Our target is the KH-like domain of the GTPase Der from Heliobacterium modesticaldum.

Here is its sequence: RRISTSVLNELLADIQRVTPAPTDRGRRLKILFVTQTAVKPPTFVFFVNDEDLFHFSYRRHVENRFRETFGFEGVPMRFFIRERE

And here is the starting nanobody, numbered straight along the chain: QVQLQESGGGLVEAGGSLRLSCLGSGLVSSLIEMGWFRQAPGKEREFVASIVLRTGTTNYADSVKGRFTISRDNAKNTVYLQMSSLKPEDTAVYYCAGRLRRGRTVWGQGTQVTVSS

Here is the predicted structure of the unmutated complex.
């Protein structure tokens, strides 16, 4: 299943608004953009300000929200990270 | 190129304590964060605790806060999970995880923790 980039980024914005990432040494993760690059399995690339800030705990939260929102429970999903700055 | 090896699992009575260890080997300089996940039978793998290796920043799942403590010994490339006040609900296979760049994760083989009532 392919999800439009606008829908992905609306969810991404909502996730960060409702549950902001924790700060680490005065910096906060910002996930700037997400796009889907494959469908079997669903594969997403996240563009972030600093991938060191994308801790396991917050990554798990984002993954869970994607599964719940798009109906991917029990589906393997792939997540890749790229820095933009 | 990075391998993780867990140890320290076992059987313990409710209210007891157990310390898990995770040894990193190979290209350990590539590890950014290490942590623990667990999986009980019939359930999805869930996050437990993690530590950023360079800064010591820790994160815990709400279900274990105040009972579990994660720590590191960078000289030994080892991360520890001190588990206290154990409950039967903590019974699971515990997996060490290592975060690499670009979203990659390396996993250990898992160690069984069983908490008897």
């Amino acid at each position: 299943r392919r999800i439009s980039t606008s829908v992905l980024n609306e969810l991404l914005a909502d996730i960060q608004r409702v549950t902001p990432a924790p700060t680490d040494r005065g910096r906060r993760l910002k996930i700037l953009f997400v796009t889907q690059t494959a469908v079997k399995p669903p594969t997403f690339v996240f563009f972030v300000n600093d991938e060191d800030l994308f801790h396991f705990s917050y990554r798990r939260h984002v993954e869970n929200r994607f599964r719940e929102t798009f109906g991917f429970e029990g589906v393997p999903m792939r997540f890749f990270i790229r820095e933009r700055e | 190129q990075v391998q993780l090896q867990e140890s320290g699992g076992g059987l313990v009575e409710a209210g007891g304590s157990l310390r898990l260890s995770c040894l990193g080997s190979g290209l350990v300089s590539s590890l950014i964060e290490m942590g623990w996940f667990r999986q009980a039978p019939g359930k999805e793998r869930e996050f437990v605790a993690s530590i950023v290796l360079r800064t010591g920043t820790t994160n815990y799942a709400d279900s274990v806060k105040g009972r579990f403590t994660i720590s590191r010994d960078n000289a030994k490339n080892t991360v520890y999970l001190q588990m206290s006040s154990l409950k039967p609900e903590d019974t699971a296979v515990y997996y060490c995880a290592g975060r690499l760049r670009r979203g990659r994760t390396v996993w250990g083989q898992g160690t069984q923790v069983t908490v008897s009532s």

Every structure and every shift in binding that follows comes from computation, not from measurement.

We begin with E33S/R101F. The binder's Glu33, in CDR1, lies against the target's His55 and Phe56 and hydrogen-bonds to the Phe56 backbone. Its Arg101, in CDR3, forms salt bridges with the target's Glu51, Asp52 and Glu83. The prediction for this mutant: probably a far worse binder. No reliable pose emerges. Losing those polar anchors may be why, though we cannot separate the two edits.

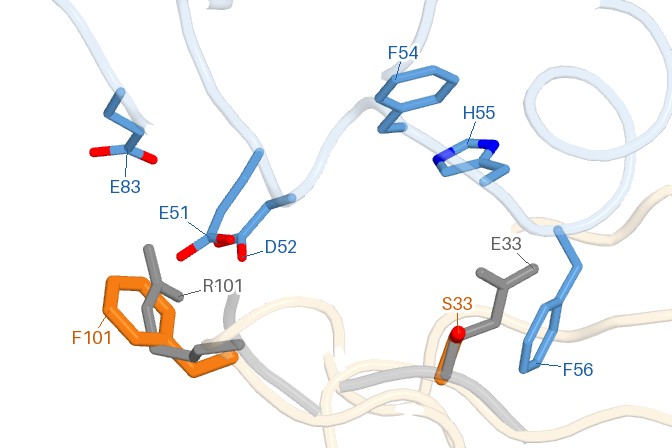
E33S/R101F laid onto the earlier pose near the target's Glu51, Asp52, His55, Phe56 and Glu83, with old side chains gray, new ones orange and target residues blue. Here and below, any dashes link polar atoms that lie close in one sampled model; the text follows the consensus of the predictions, so the two can differ.

Next is G98R, at a CDR3 glycine that only grazes the target's Phe56. At a glance, the computed result is that it hurts binding. Arginine makes no more of Phe56, and although contacts appear elsewhere, the binder's Asn59 leaves the target's Ser57. Perhaps the bulk disturbs the loop.

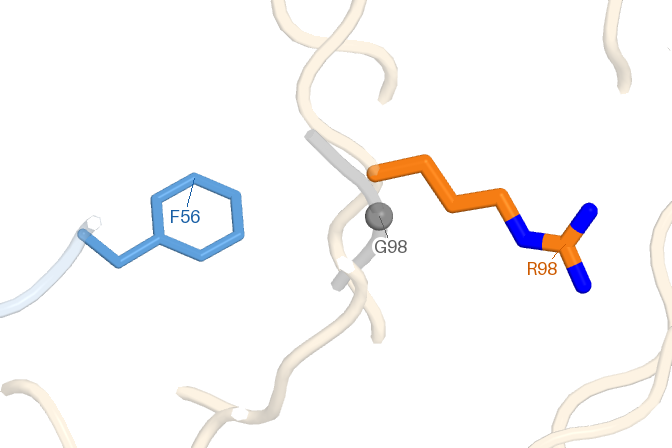
G98R beside the target's Phe56.

Now I32T, where the binder's Ile32 rests on the target's Asp52. Should the binder carry this edit, its affinity is expected to fall sharply. The model cannot place it with confidence. One small contact hardly explains that, so perhaps a larger, greasier side chain helps shape CDR1.

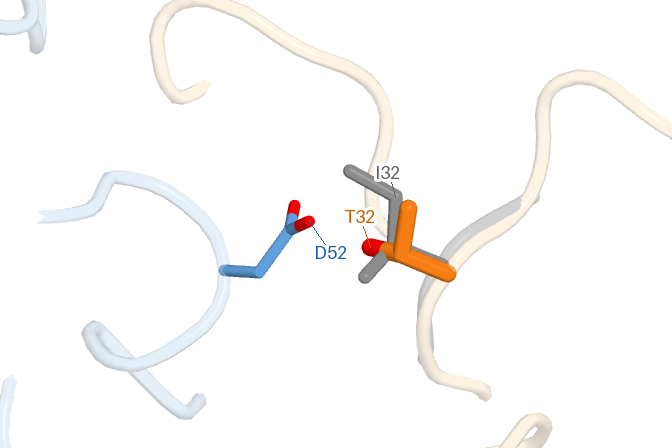
I32T beside the target's Asp52.

In CDR2, V52I changes a valine that sits against the target's His55. Put simply, the mutant is predicted to stick less tightly. Isoleucine touches the same histidine and gains nothing, so the space may be too snug for another carbon.

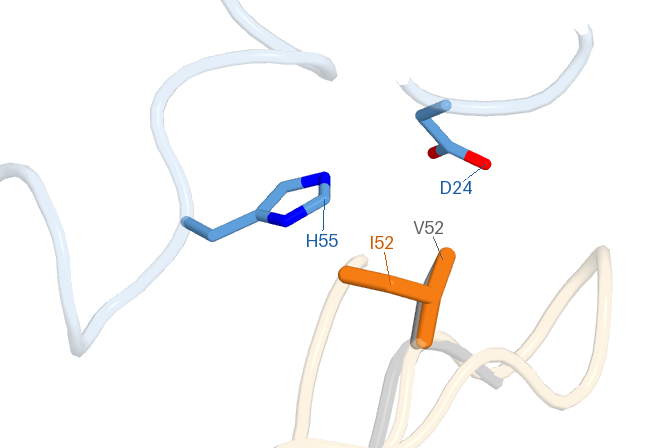
V52I with the target's Asp24 and His55.

T105E replaces a CDR3 threonine that touches the target's Phe56. The modeled complex suggests tighter binding, and this mutant becomes the running best. Glu105 keeps Phe56, lies along the target's Arg59, and forms salt bridges with both Arg59 and Arg60. Pairing an acid with two neighboring arginines apparently outweighs the contacts lost by the binder's Arg45 and Asn59.

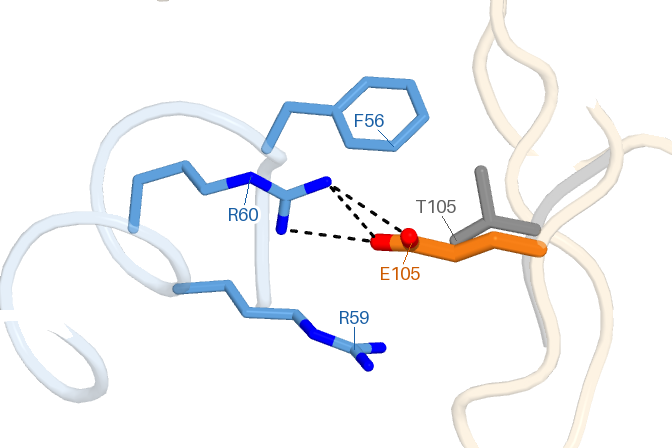
T105E with the target's Phe56, Arg59 and Arg60.

On that background comes G103R/E105D. The binder's Gly103 hydrogen-bonds through its backbone to the target's Arg59, and Glu105 holds the arginine pair we just met. Our computed verdict: probably a much worse binder. Arg103 finds no lasting partner, Asp105 bridges only to Arg59, and CDR2 loses contacts too. A shorter acid and a positive charge near Arg59 could each be responsible.

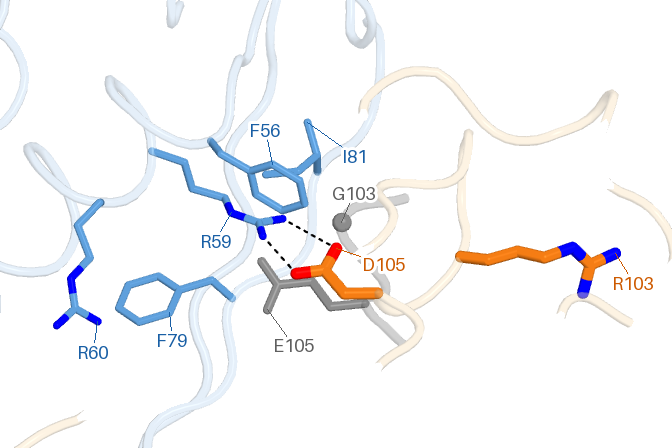
G103R/E105D with the target's Phe56, Arg59, Arg60, Phe79 and Ile81.

Take G35S/T57S. The binder's Gly35 just brushes the target's Phe56, while Thr57 nestles against the target's Asp24 and hydrogen-bonds to it. A quick look at the prediction says the pair hurts binding badly. There is no dependable pose to inspect. Crowding near Phe56 or the loss of threonine's methyl group might matter, but we cannot tell which.

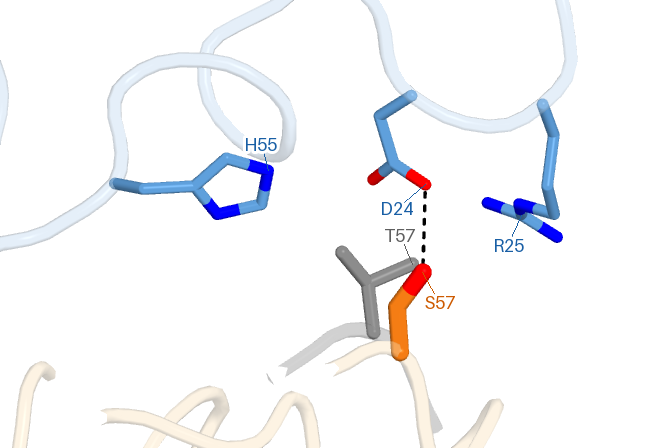
T57S with the target's Asp24, Arg25 and His55.

T55S trims a CDR2 threonine that leans on the target's Arg25. Should the binder carry it, predicted affinity holds about steady. Serine keeps that contact and adds a hydrogen bond to the target's Asp24, so the methyl group seems dispensable. With no clear gain, the running best keeps threonine.

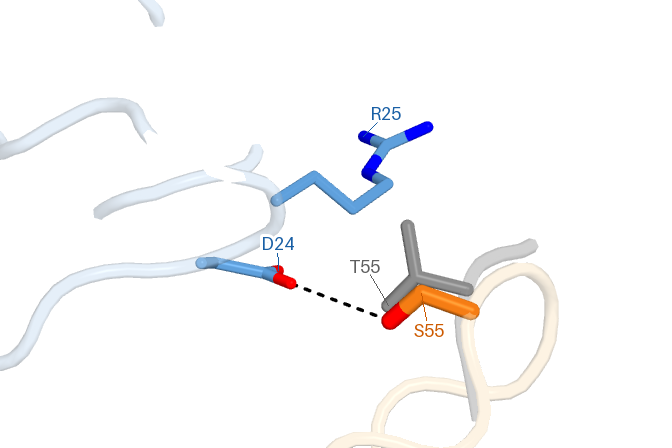
T55S with the target's Asp24 and Arg25.

T55I puts isoleucine in place of that same threonine against Arg25. In plain terms, we expect this binder to hold on less tightly. Isoleucine still touches the target's Arg25, but it has no hydroxyl. This charged loop probably prefers a small polar neighbor.

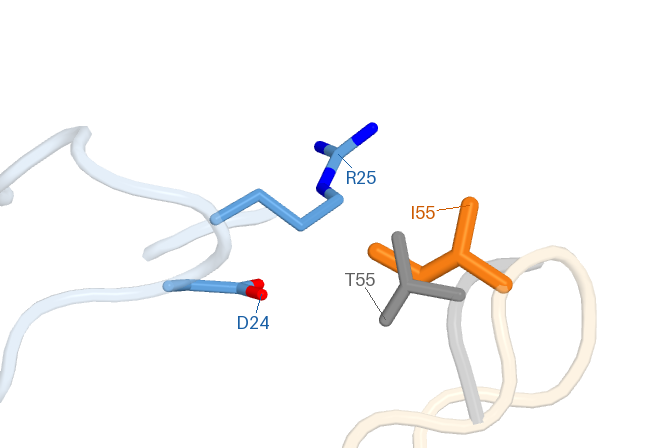
T55I with the target's Asp24 and Arg25.

Now R99L. The binder's Arg99 lies on the target's Phe56 and hydrogen-bonds to the backbone of Glu51, Asp52 and Phe54. The modeled complex points to looser binding than in the running best. Leucine keeps Phe56, and the binder's Arg104 picks up the target's Phe80, but the hydrogen bonds are gone. Arginine's ability to donate to several backbone carbonyls at once is likely what is missed.

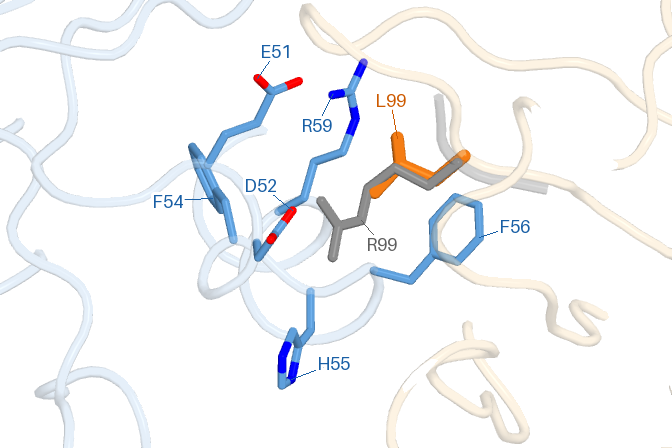
R99L with the target's Glu51, Asp52, Phe54 and Phe56.

E105S alters the binder's glutamate that touches the target's Phe56 and pairs with Arg59 and Arg60. The forecast: probably a far weaker binder. Serine scarcely reaches Phe56 or Arg59 and forms no salt bridge, which supports the idea that charge and length count here.

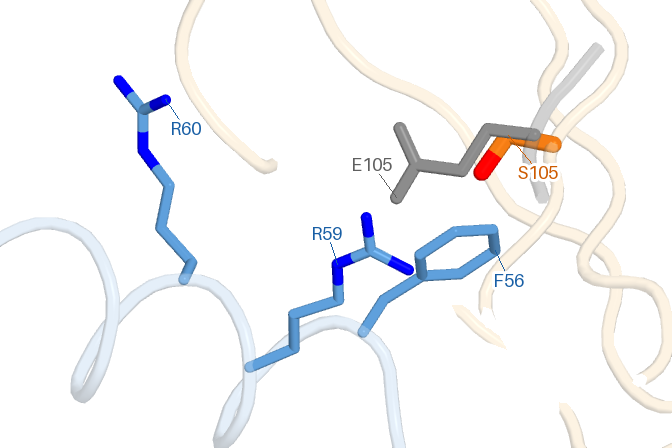
E105S with the target's Phe56, Arg59 and Arg60.

With E33V we return to the binder's Glu33, which touches the target's His55 and Phe56 and bonds to the Phe56 backbone. On a first reading, the model says binding suffers greatly. It finds no trustworthy pose. Valine's side chain cannot accept a hydrogen bond, and since this edit stands alone, we can infer that the glutamate is an anchor.

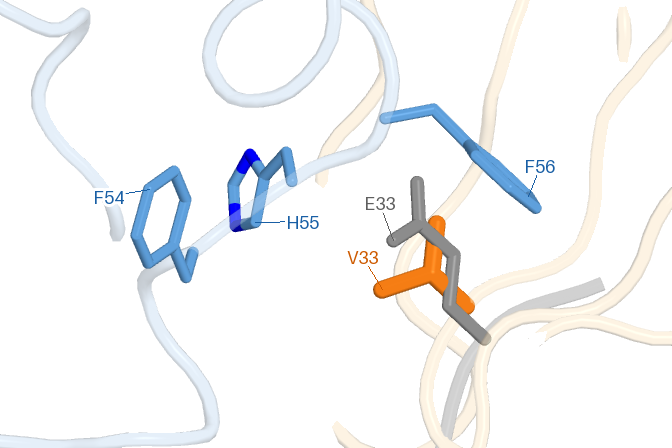
E33V with the target's Phe54, His55 and Phe56.

Then T55S/R104Y. The binder's Thr55 leans on the target's Arg25, while Arg104 has no consistent partner. Should the binder carry both edits, its affinity is predicted to rise, so both join T105E in the running best. Ser55 hydrogen-bonds to the target's Asp24, and Tyr104 settles against the target's Phe80. Because T55S alone was about neutral, the gain probably comes from that aromatic pairing.

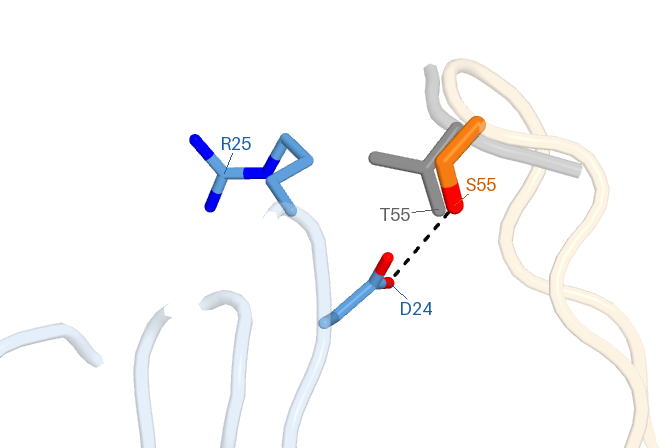
T55S with the target's Asp24 and Arg25.

I32L swaps the binder's isoleucine on the target's Asp52 for its isomer. Simply put, the model has this mutant sticking more tightly, and it becomes the running best. Yet Leu32 only skims the target's Glu51 and Asp52. The binder's Arg54 gains contact with the target's Arg25, while Arg101 loses its salt bridge to Asp52. These contacts do not explain the gain; leucine may simply suit the loop's shape.

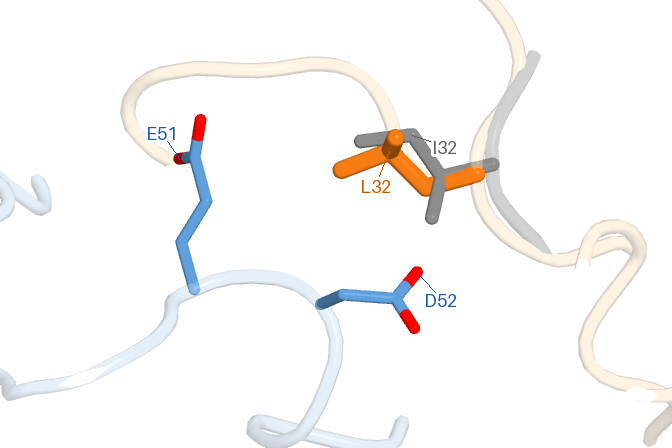
I32L with the target's Glu51 and Asp52.

R102E reverses a charge in CDR3. The binder's Arg102 uses its backbone to hydrogen-bond with the target's Glu51 and Ile81, and its side chain sits near the like-charged Arg82. The modeled complex suggests essentially unchanged binding, so arginine stays. Glutamate keeps both backbone bonds and forms a salt bridge with Arg82, while the binder's Ser55 slips off the target's Arg25. The backbone seems to matter more here than the charge.

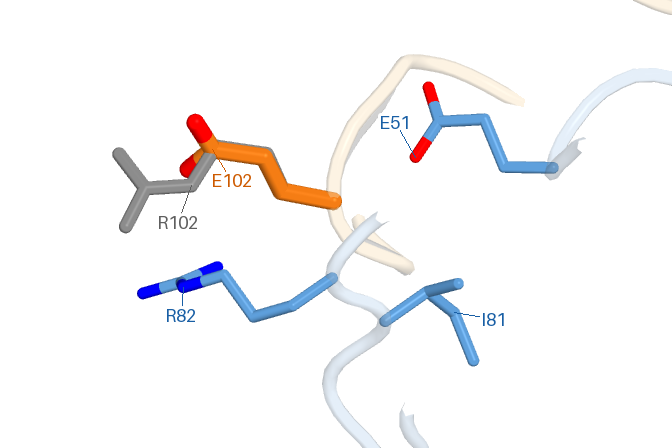
R102E with the target's Glu51, Ile81 and Arg82.

Consider G98D/R102K, which changes the binder's glycine at the edge of Phe56 and the arginine whose backbone holds Glu51 and Ile81. The computed call: probably a much poorer binder. Neither new residue keeps a stable contact, and the binder's Arg54 leaves the target's Arg25. Position 102 tolerated a charge reversal and position 98 fared poorly with arginine, so suspicion falls on Asp98, although the edits were not separated.

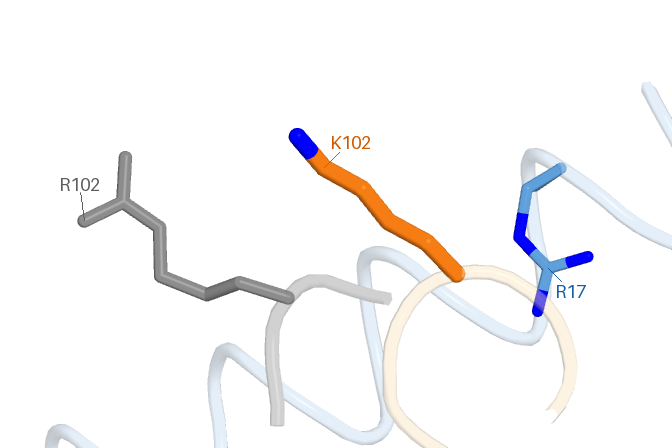
R102K with the target's Arg17, the old binder laid onto the new pose.

G103Y places a ring where the binder's glycine makes a backbone hydrogen bond to the target's Arg59. The short reading of the prediction is that it damages binding severely. No convincing pose remains. Both mutants with a large residue here fare badly, which suggests the loop needs glycine's small size or flexibility.

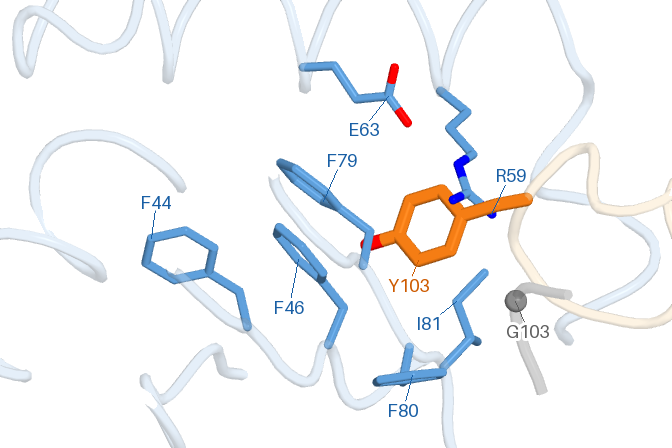
G103Y laid onto the earlier pose, near the target's Arg59, Glu63, Phe79 and Ile81.

Now L32N/R99D. The binder's Leu32 lightly touches the target's Glu51 and Asp52. Arg99 bonds to the backbone of those two and of Phe54, and rests on Phe54 and Phe56. Should the binder carry this pair, its affinity is expected to fall. Asn32 contacts Asp52, and Asp99 keeps Phe56 and forms a salt bridge with the target's Arg59. But the backbone bonds from position 99 disappear, as does Gly103's bond to Arg59. That echoes R99L, though Asn32 may share the blame.

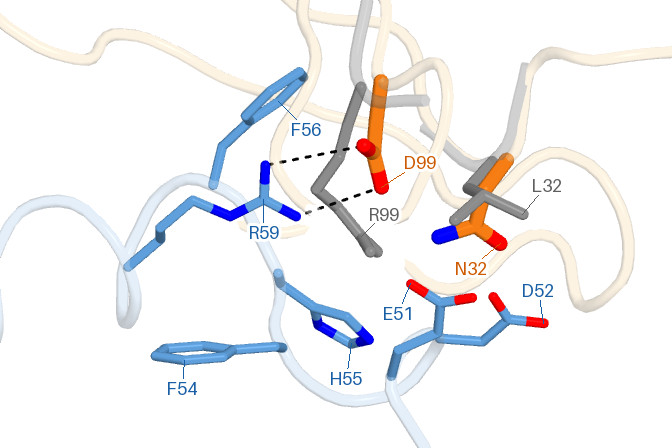
L32N/R99D with the target's Glu51, Asp52, Phe54, Phe56 and Arg59.

The best design overall is therefore I32L/T55S/R104Y/T105E, with a confidently modeled interface and far better predicted binding than the start.

Here is its sequence: QVQLQESGGGLVEAGGSLRLSCLGSGLVSSLLEMGWFRQAPGKEREFVASIVLRSGTTNYADSVKGRFTISRDNAKNTVYLQMSSLKPEDTAVYYCAGRLRRGYEVWGQGTQVTVSS

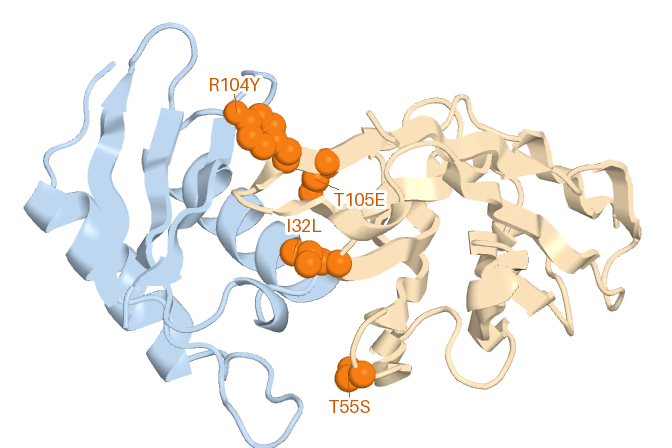
The whole final complex, with the target pale blue, the binder pale orange and the side chains that differ from the start as orange spheres.

So what does this target want? The predictions favor surrounding its Phe56 with the binder's Phe37, Phe47 and Ala97, and with residues that add polar anchors to their packing. Those are Glu33, bonding to the Phe56 backbone; Arg99, bonding to the backbone of Glu51, Asp52 and Phe54; and Glu105, long enough to pair with both Arg59 and Arg60.

Around that center, they favor an aromatic residue at binder position 104 for the target's Phe80, leucine at 32, valine at 52 against His55, and a small hydroxyl side chain at 55 beside Asp24 and Arg25. Position 102 appears to work through its backbone and accepts arginine or glutamate. Gly35, Thr57 and Arg101 seem prudent to keep, though each was changed only in a pair.

The predictions argue against replacing the glycines at 98 and 103 with large or charged residues, adding greasy bulk at 52 or 55, putting threonine at 32, and giving up the polar anchors at 33, 99 or 105.